The surface covered by the binder was a stretch of helices on the small subunit of exodeoxyribonuclease VII from a Clostridiaceae bacterium, where exposed hydrophobic side chains lay among polar and charged ones. The binder was a helical miniprotein of 78 residues. All structures and binding outcomes described here were computational estimates, and none was measured.

Target sequence: MKKEKSKLEELIIDKEPESFQKALDEIAKIVDELESTQNDLERSVKLFKRGSFLNKWAEAYLNEMEEEIKKITDSEV

Starting binder sequence: MREREREEIEAAIELIRRLKRILRTMQRLFDELLAIIDDDDDNDDDVEIILRRLIRILRVPFSLLMDAVSSGPMRELI

The two are predicted to dock like this:
Amino acid sequence: MKKEKSKLEELIIDKEPESFQKALDEIAKIVDELESTQNDLERSVKLFKRGSFLNKWAEAYLNEMEEEIKKITDSEV
Amino acid sequence: MREREREEIEAAIELIRRLKRILRTMQRLFDELLAIIDDDDDNDDDVEIILRRLIRILRVPFSLLMDAVSSGPMRELI
Repeated sequence: MKKEKSKLEELIIDKEPESFQKALDEIAKIVDELESTQNDLERSVKLFKRGSFLNKWAEAYLNEMEEEIKKITDSEV
Repeated sequence: MREREREEIEAAIELIRRLKRILRTMQRLFDELLAIIDDDDDNDDDVEIILRRLIRILRVPFSLLMDAVSSGPMRELI
């Protein structure tokens, strides 16, 4: 059905994930793949770069969510 | 605002801050791994051992992150 990402191999490092949960799911796959493919340095670099991007995106998402929740607290009087 | 809703909101904020701390820890590990590879001394045996160790260390904060996200209230925030 769907091809494995490692087989397609074009990791698009700075593609934004569709949701916070999907970002975490992809990080999970990256960590699993890194544990099993450490002998391929070029691929490991791409996985680290993608993981780093997803991690930054996820933190930015949480920053926005925290600010939205604070607005609710501030505006509910 | 009802006391119960306030407590739930404060708990959500605290959970978000905990997740952010975990993500920052993971970010430092990703950055260290990239720096080791970019340094490129080509001592393959030592580099592979160090990378393997750091990747296993990365698993720890990631497991904490997934645990925290799987806690019921966080599903509703996401």

Each trial introduced mutations into the template, meaning the best design up to that point. Residues belong to the binder unless identified as the target's.

## Trial 1

Ile13Leu altered a first-helix residue lying against target Glu66 and Ile69, and Phe62Tyr a second-helix residue against target Ile27 and Ala28. The pair left predicted affinity about the same and was not kept. Leu13 held the same partners, while Tyr62 met target Ala28 and Val31. Both sites appeared to tolerate a conservative exchange.

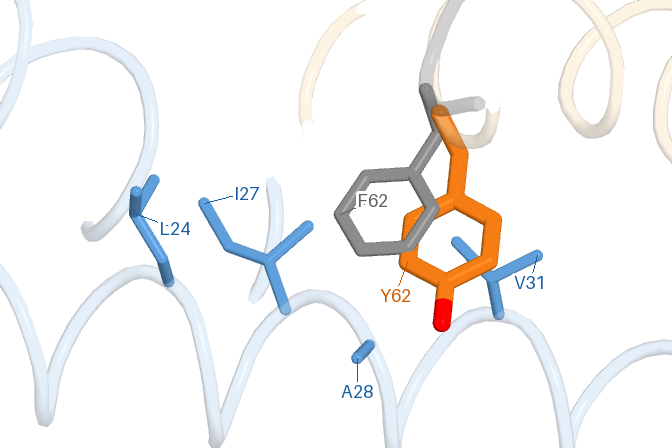
Phe62Tyr, with the old side chain in gray, the new one in orange, and target Leu24, Ile27, Ala28 and Val31 in blue. The close-ups each come from a single predicted structure, whose polar contacts are dashed; some don't hold up in repeat predictions, and the text doesn't count them.

## Trial 2

Leu23Ala shortened a first-helix side chain nestled among target Asn55, Ala58 and Glu59, and Ile78Gln replaced the terminal residue resting on target Phe20. Predicted binding showed a loss relative to the template. Ala23 retained the backbone hydrogen bond to target Asn55 but packed only against Glu59, and Gln78 merely grazed the target. Lost hydrophobic contact at either site could have been responsible.

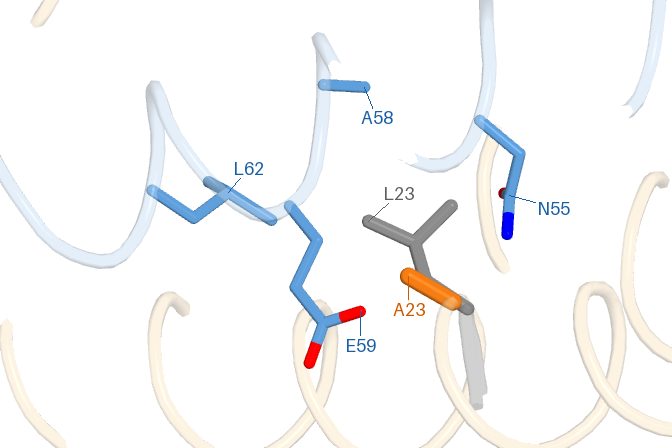
Leu23Ala beside target Asn55, Ala58, Glu59 and Leu62.

## Trial 3

Phe30Leu and Phe62Leu removed two rings, the first lying over target Gly51, Ser52 and Asn55, the second over target Ile27 and Ala28. The change increased predicted affinity, and this variant became the template. Leu30 stayed against target Ser52 and Asn55, while Leu62 settled on target Ala28 and Val31. Smaller, more pliable hydrophobic side chains may have fitted these helical faces better, although neither mutation was tested alone.

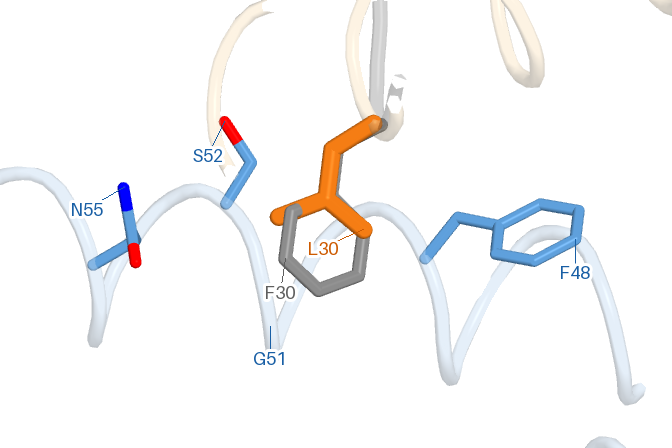
Phe30Leu beside target Phe48, Gly51, Ser52 and Asn55.

## Trial 4

Glu48Met changed a second-helix residue that only brushed target Asn39, and Ile78Leu reshaped the terminal contact with target Phe20. Together they kept computed affinity roughly unchanged, and the template stood. Met48 skimmed target Gln38 and Leu41, and Leu78 reached target Tyr61 as well as Phe20. The broader aromatic contact brought no evident benefit in this pairing.

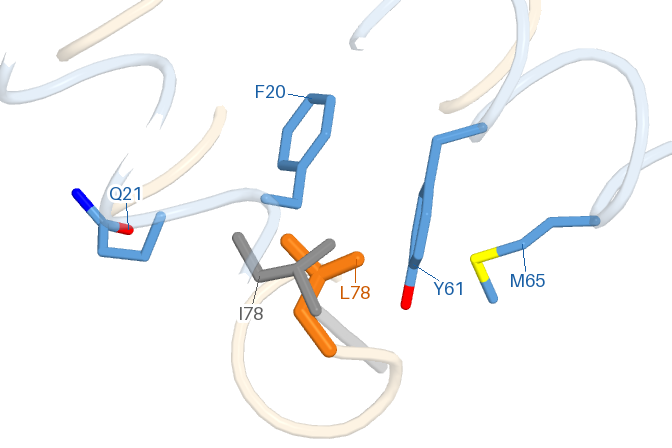
Ile78Leu beside target Phe20, Gln21, Tyr61 and Met65.

## Trial 5

Ile78Leu, next to target Phe20, was now combined with Ile37Gly and Ile55Thr. Ile37 in the first helix had touched target Leu41, Val45 and Phe48, and Ile55 in the second had touched target Leu34, Glu35 and Phe48. The predicted result was parity with the template, which was retained. Gly37 made little contact and Thr55 kept only target Leu34, whereas Leu78 spread across target Phe20, Tyr61 and Met65. Gains and losses may have cancelled.

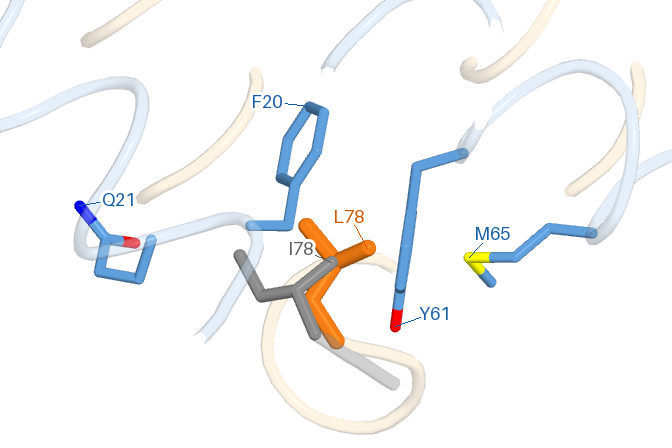
Ile78Leu with target Phe20, Gln21, Tyr61 and Met65.

## Trial 6

Ile13Leu, at a residue touching target Ile69 in this template, was paired with Asp42Gly, at a loop position without a stable target partner. The mutations did not appreciably alter predicted affinity and were set aside. Leu13 added contact with target Glu66, while Arg52 ceased packing against target Gln38. Position 13 again seemed to accept either isomer.

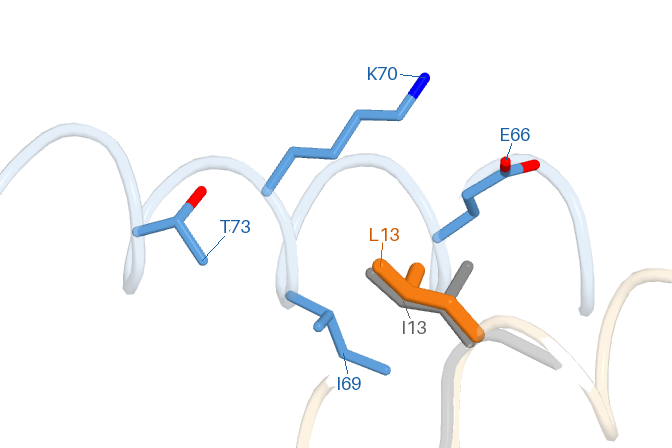
Ile13Leu beside target Glu66, Ile69, Lys70 and Thr73.

## Trial 7

Arg52Glu reversed the charge of a second-helix residue that leaned on and hydrogen-bonded to target Gln38, and Ile78Met changed the partner of target Phe20. The pair lowered predicted affinity. Glu52 kept the hydrogen bond without the packing, and Met78 made only glancing contacts, though Met74 reached target Phe20. Looser packing at either site, or added negative charge near an acidic stretch of the target, may have contributed.

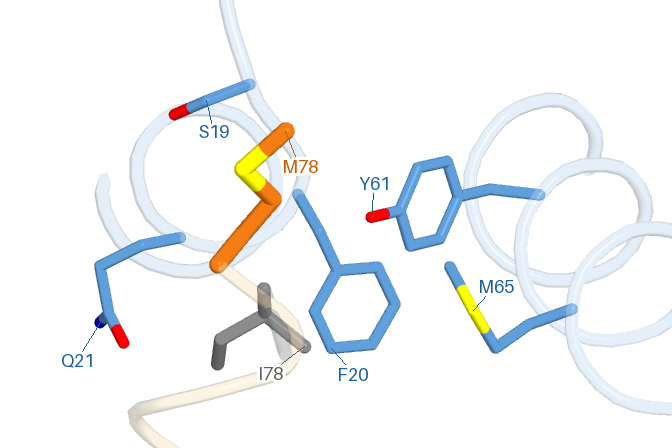
Ile78Met beside target Phe20, Gln21, Tyr61 and Met65.

## Trial 8

Lys20Arg altered a first-helix residue that lay along target Leu62, hydrogen-bonded to target Asn63 and formed a salt bridge with target Glu66. Leu58Ala trimmed a second-helix contact with target Val31. Modelled binding fell below that of the template. Arg20 preserved both polar interactions but shifted its packing to target Glu59, while Ala58 lost steady contact and Leu34 left target Lys49. Reduced nonpolar contact was a plausible cause.

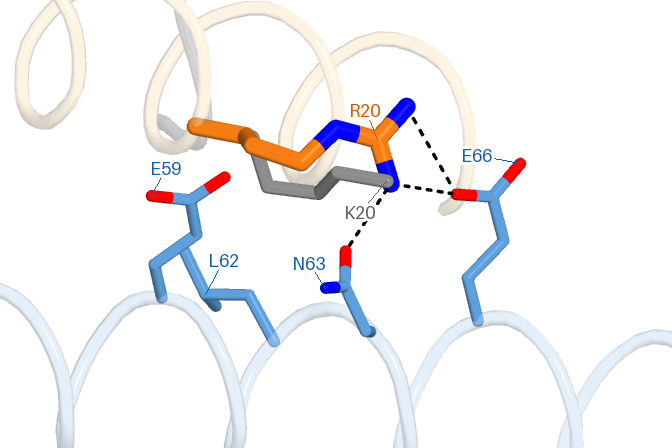
Lys20Arg beside target Glu59, Leu62, Asn63 and Glu66.

## Trial 9

Gln27Thr, Arg59Lys and Val69Met came together. Gln27, in the first helix, had hydrogen-bonded to target Ser52 and Asn55 and touched Lys56. In the second helix, Arg59 had bridged target Asp32 and Glu35, and Val69 had touched target Leu24. The change decreased predicted affinity. Thr27 lost both hydrogen bonds and Lys59 paired only with target Glu35, although Met69 gained target Phe20. Threonine probably lacked the reach of glutamine, and lysine the breadth of arginine's guanidinium group.

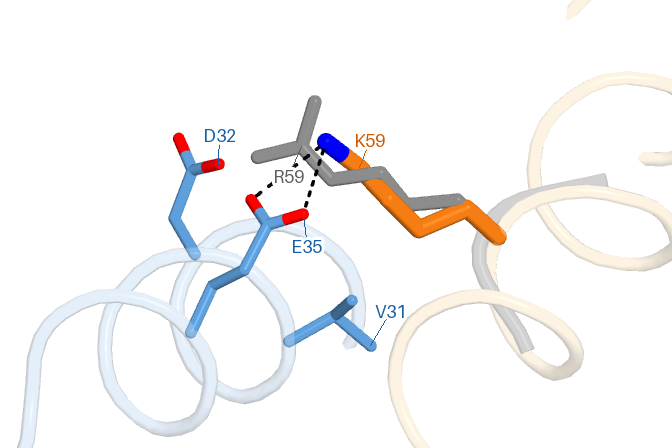
Arg59Lys beside target Val31, Asp32 and Glu35.

## Trial 10

Leu23Ala again cut back the residue among target Asn55, Ala58 and Glu59, now with Pro73Val at a third-helix site lacking regular target contact. The pair lowered predicted affinity sharply. Ala23 kept only its backbone hydrogen bond, Leu30 lost target Asn55, and Ile78 lost target Phe20. Two losses sharing Leu23Ala suggested that the leucine was an anchor, though replacing proline may also have disturbed the binder's tail.

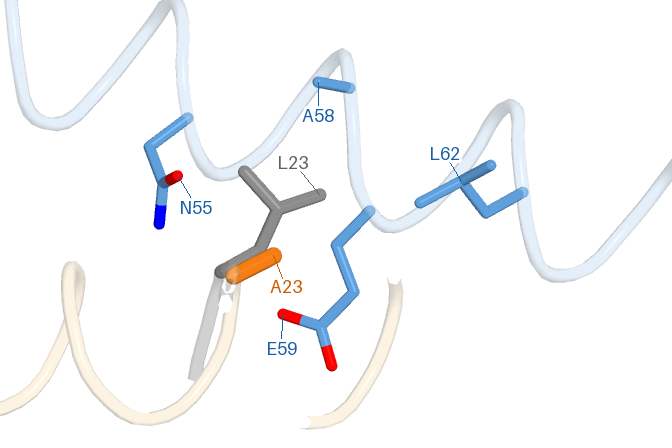
Leu23Ala with target Asn55, Ala58, Glu59 and Leu62.

## Trial 11

Lys20His replaced the lysine engaging target Leu62, Asn63 and Glu66, while the binder's own Leu62Met altered the contact with target Ala28 and Val31. Predicted binding showed a large loss against the template. His20 kept the packing and hydrogen bond but not the salt bridge, and Met62 moved to target Ile27 and Ala28. Histidine, shorter and mostly uncharged, was probably a poor partner for target Glu66, though methionine's share remained unknown.

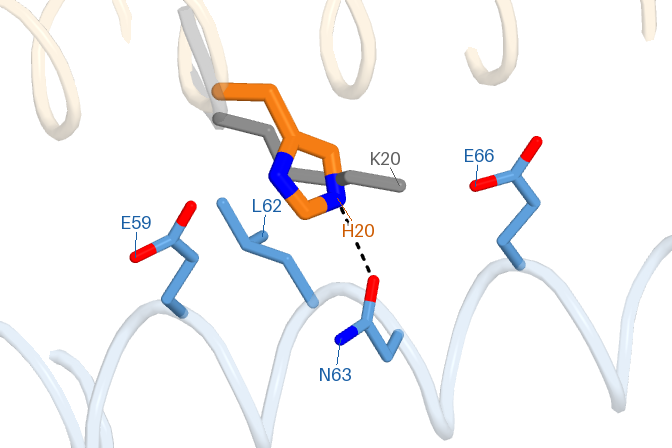
Lys20His beside target Glu59, Leu62, Asn63 and Glu66.

## Trial 12

Ile16Val and Gln27Asn each removed one carbon from a first-helix side chain. Ile16 had touched target Leu62, Met65 and Glu66, and Gln27 target Ser52, Asn55 and Lys56. The mutations decreased computed affinity. Val16 reached only target Leu62, and Asn27 hydrogen-bonded to target Asn55 and Glu59, abandoning Ser52. Length seemed to matter at one or both sites, despite a new salt bridge from Asp31 to target Lys56.

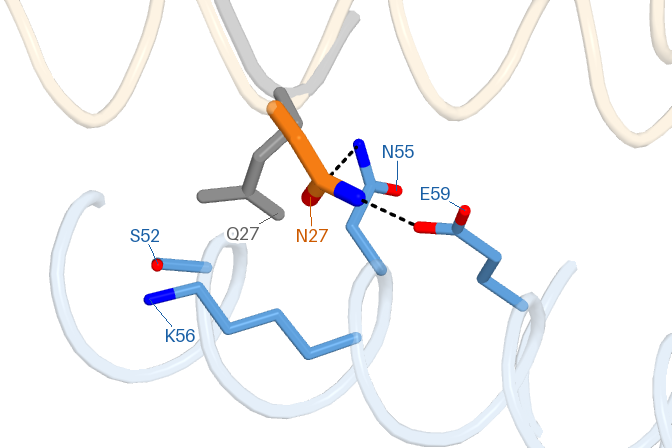
Gln27Asn beside target Ser52, Asn55, Lys56 and Glu59.

## Trial 13

Leu34Phe enlarged a first-helix residue on target Phe48 and Lys49, Arg52Leu replaced the hydrogen-bond partner of target Gln38, and Ile55Asn changed the residue against target Leu34, Glu35 and Phe48. Together they lowered predicted affinity. Phe34 added target Ser52, and Leu52 retained only packing. Asn55 hydrogen-bonded to the backbone of target Val31 but, like Ile37, lost target Phe48. An amide may have suited this hydrophobic patch poorly, though the three effects could not be separated.

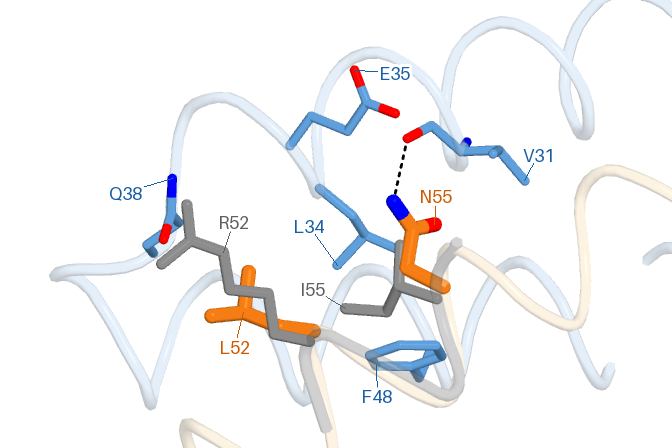
Ile55Asn and Arg52Leu beside target Val31, Leu34, Glu35, Gln38 and Phe48.

## Trial 14

Ile37Phe enlarged the residue facing target Leu41, Val45 and Phe48, and Leu58Val shortened the one on target Val31. The predicted outcome was weaker binding than the template's. Phe37 kept the same partners, whereas Val58 scarcely reached its own. As with alanine earlier, position 58 may have been left too short, although the ring could also have fitted poorly.

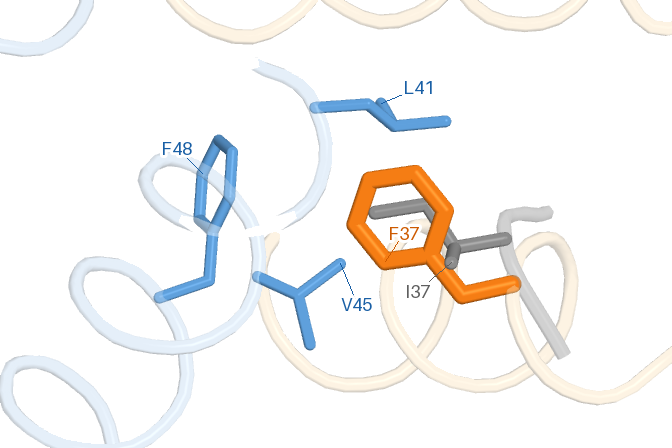
Ile37Phe beside target Leu41, Val45 and Phe48.

## Trial 15

Leu19Phe changed a first-helix contact with target Leu62, and Gln27Phe replaced the amide bonded to target Ser52 and Asn55. The change greatly decreased predicted affinity. Phe19 kept its partner, while Phe27 lay against target Ser52 and Lys56 without hydrogen bonds. Covering polar groups with a ring unable to satisfy them was a likely cost. All three replacements of Gln27 had lost the bond to target Ser52, though none was made alone.

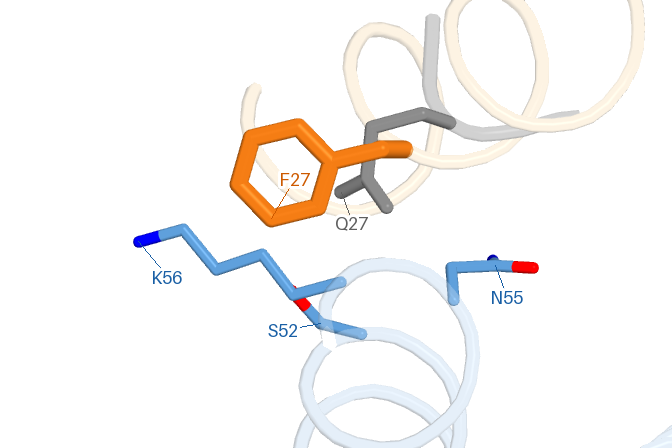
Gln27Phe beside target Ser52, Asn55 and Lys56.

## Trial 16

Ile37Gly removed the side chain touching target Leu41, Val45 and Phe48, and Ile78Leu altered the contact with target Phe20. The pair raised predicted affinity and gave a new template. Gly37 only skimmed the target, while Leu78 engaged target Phe20 and Tyr61. Better terminal packing may have helped, but it had not sufficed in trial 4, and the contacts did not explain any benefit from glycine. Trial 5 differed only by Ile55Thr, which had evidently cancelled the gain.

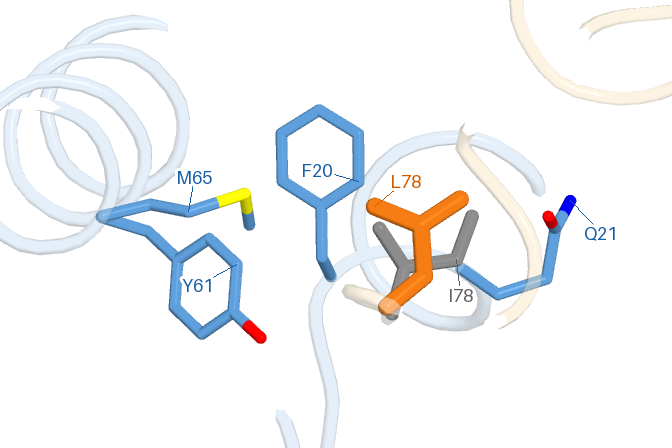
Ile78Leu near target Phe20, Gln21, Tyr61 and Met65.

## Trial 17

Arg6Glu reversed a first-helix charge with no lasting target contact, and Leu65Phe enlarged a second-helix residue on target Leu24. Computed binding showed a loss relative to the new template. Glu6 remained unengaged, and Phe65 touched target Phe20 as well as Leu24. These contacts did not account for the decline.

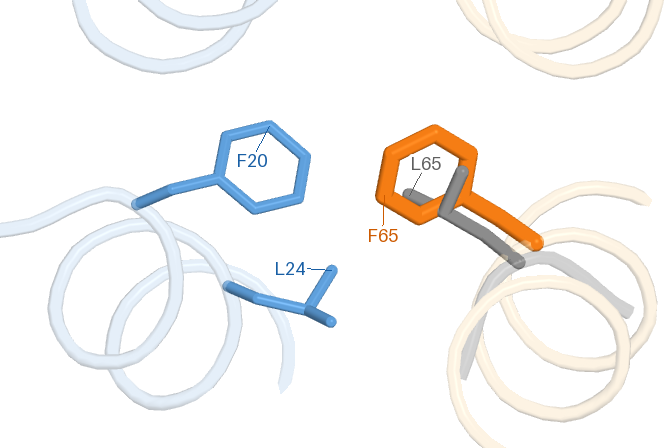
Leu65Phe beside target Phe20 and Leu24.

## Trial 18

Ala12Ile, Leu34Ile and Met66Ile introduced three isoleucines. Ala12 had brushed target Ile69, Leu34 had rested on target Phe48 and Lys49, and Met66, in the second helix, on target Leu24. The mutations increased predicted affinity and were carried forward. Ile12 and Ile34 kept their predecessors' contacts, and Ile66 only grazed target Ala28. A new salt bridge between Asp38 and target Lys49 may have contributed, but no single mutation could be credited.

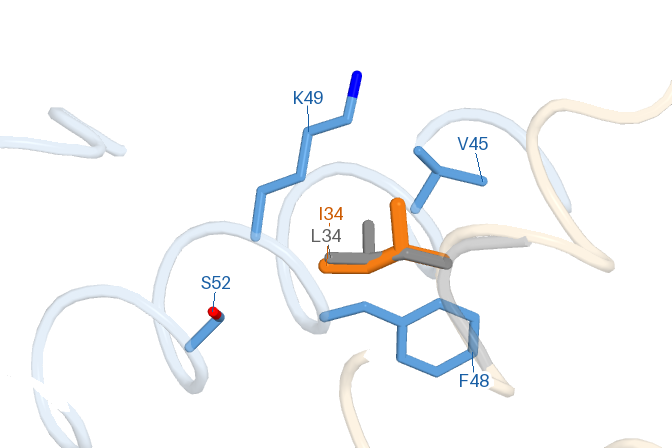
Leu34Ile beside target Val45, Phe48, Lys49 and Ser52.

## Trial 19

Ile16Val shortened the residue on target Leu62, Met65 and Glu66, Ile34Val the one on target Phe48 and Lys49, and Leu51Trp enlarged a second-helix neighbour of target Phe48. The combination lowered predicted affinity. Val34 kept its partners and Trp51 added target Leu41 and Ser44, but Val16 made only faint contact. As in trial 12, valine seemed too short at position 16, although the bulky indole may also have carried a cost.

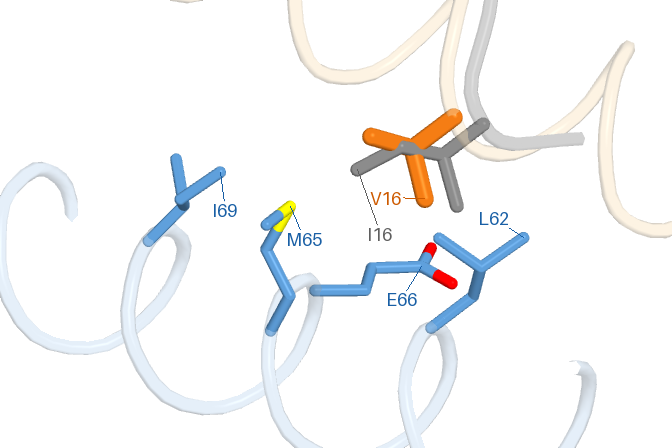
Ile16Val beside target Leu62, Met65, Glu66 and Ile69.

## The final design and the target's preferences

The best design came from trial 18 and was predicted to bind far better than the starting one. It carried Ala12Ile, Phe30Leu, Leu34Ile, Ile37Gly, Phe62Leu, Met66Ile and Ile78Leu.

Final binder sequence: MREREREEIEAIIELIRRLKRILRTMQRLLDELIAIGDDDDDNDDDVEIILRRLIRILRVPLSLLIDAVSSGPMRELL

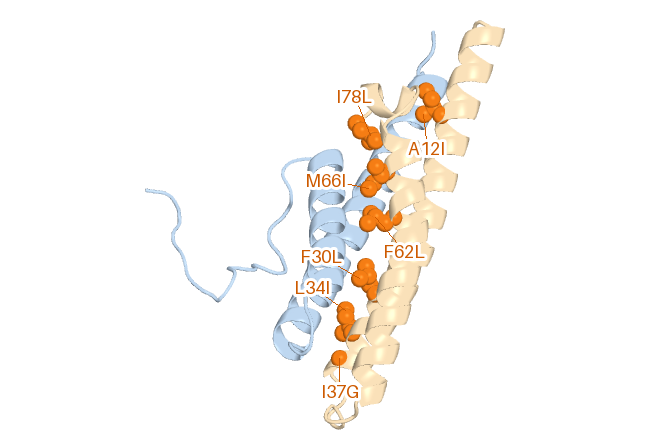
The whole final complex, with the target in pale blue, the binder in pale orange and side chains that differ from the start as orange spheres.

The predictions favored a hydrophobic face made largely of leucine and isoleucine. On the first helix, Ile16 and Leu19 covered the region around target Leu62, Leu23 sat over target Ala58, Leu30 met target Ser52 and Asn55, and Leu33 and Ile34 met target Phe48. On the second, Leu51 and Ile55 also reached target Phe48, Leu58 and Leu62 covered target Val31, and Leu65 and Val69 covered target Leu24. The terminal Leu78 lay against target Phe20, Tyr61 and Met65.

They also favored long polar side chains matched to the target's: Gln27 for target Ser52 and Asn55, Lys20 for target Asn63 and Glu66, and Arg59 for target Asp32 and Glu35. Arg17, Arg24 and Asp38 supplied further salt bridges to target Glu66, Glu59 and Lys49, respectively.

Because mutations came in groups, most single-site preferences remained inferences. With that caution, the predictions favored avoiding shorter side chains at binder positions 16, 23 and 58, polar ones at 55, loss of the positive charge at 20, and replacement of Gln27. Position 37 could do without a side chain, and no variant that introduced an aromatic residue improved predicted binding.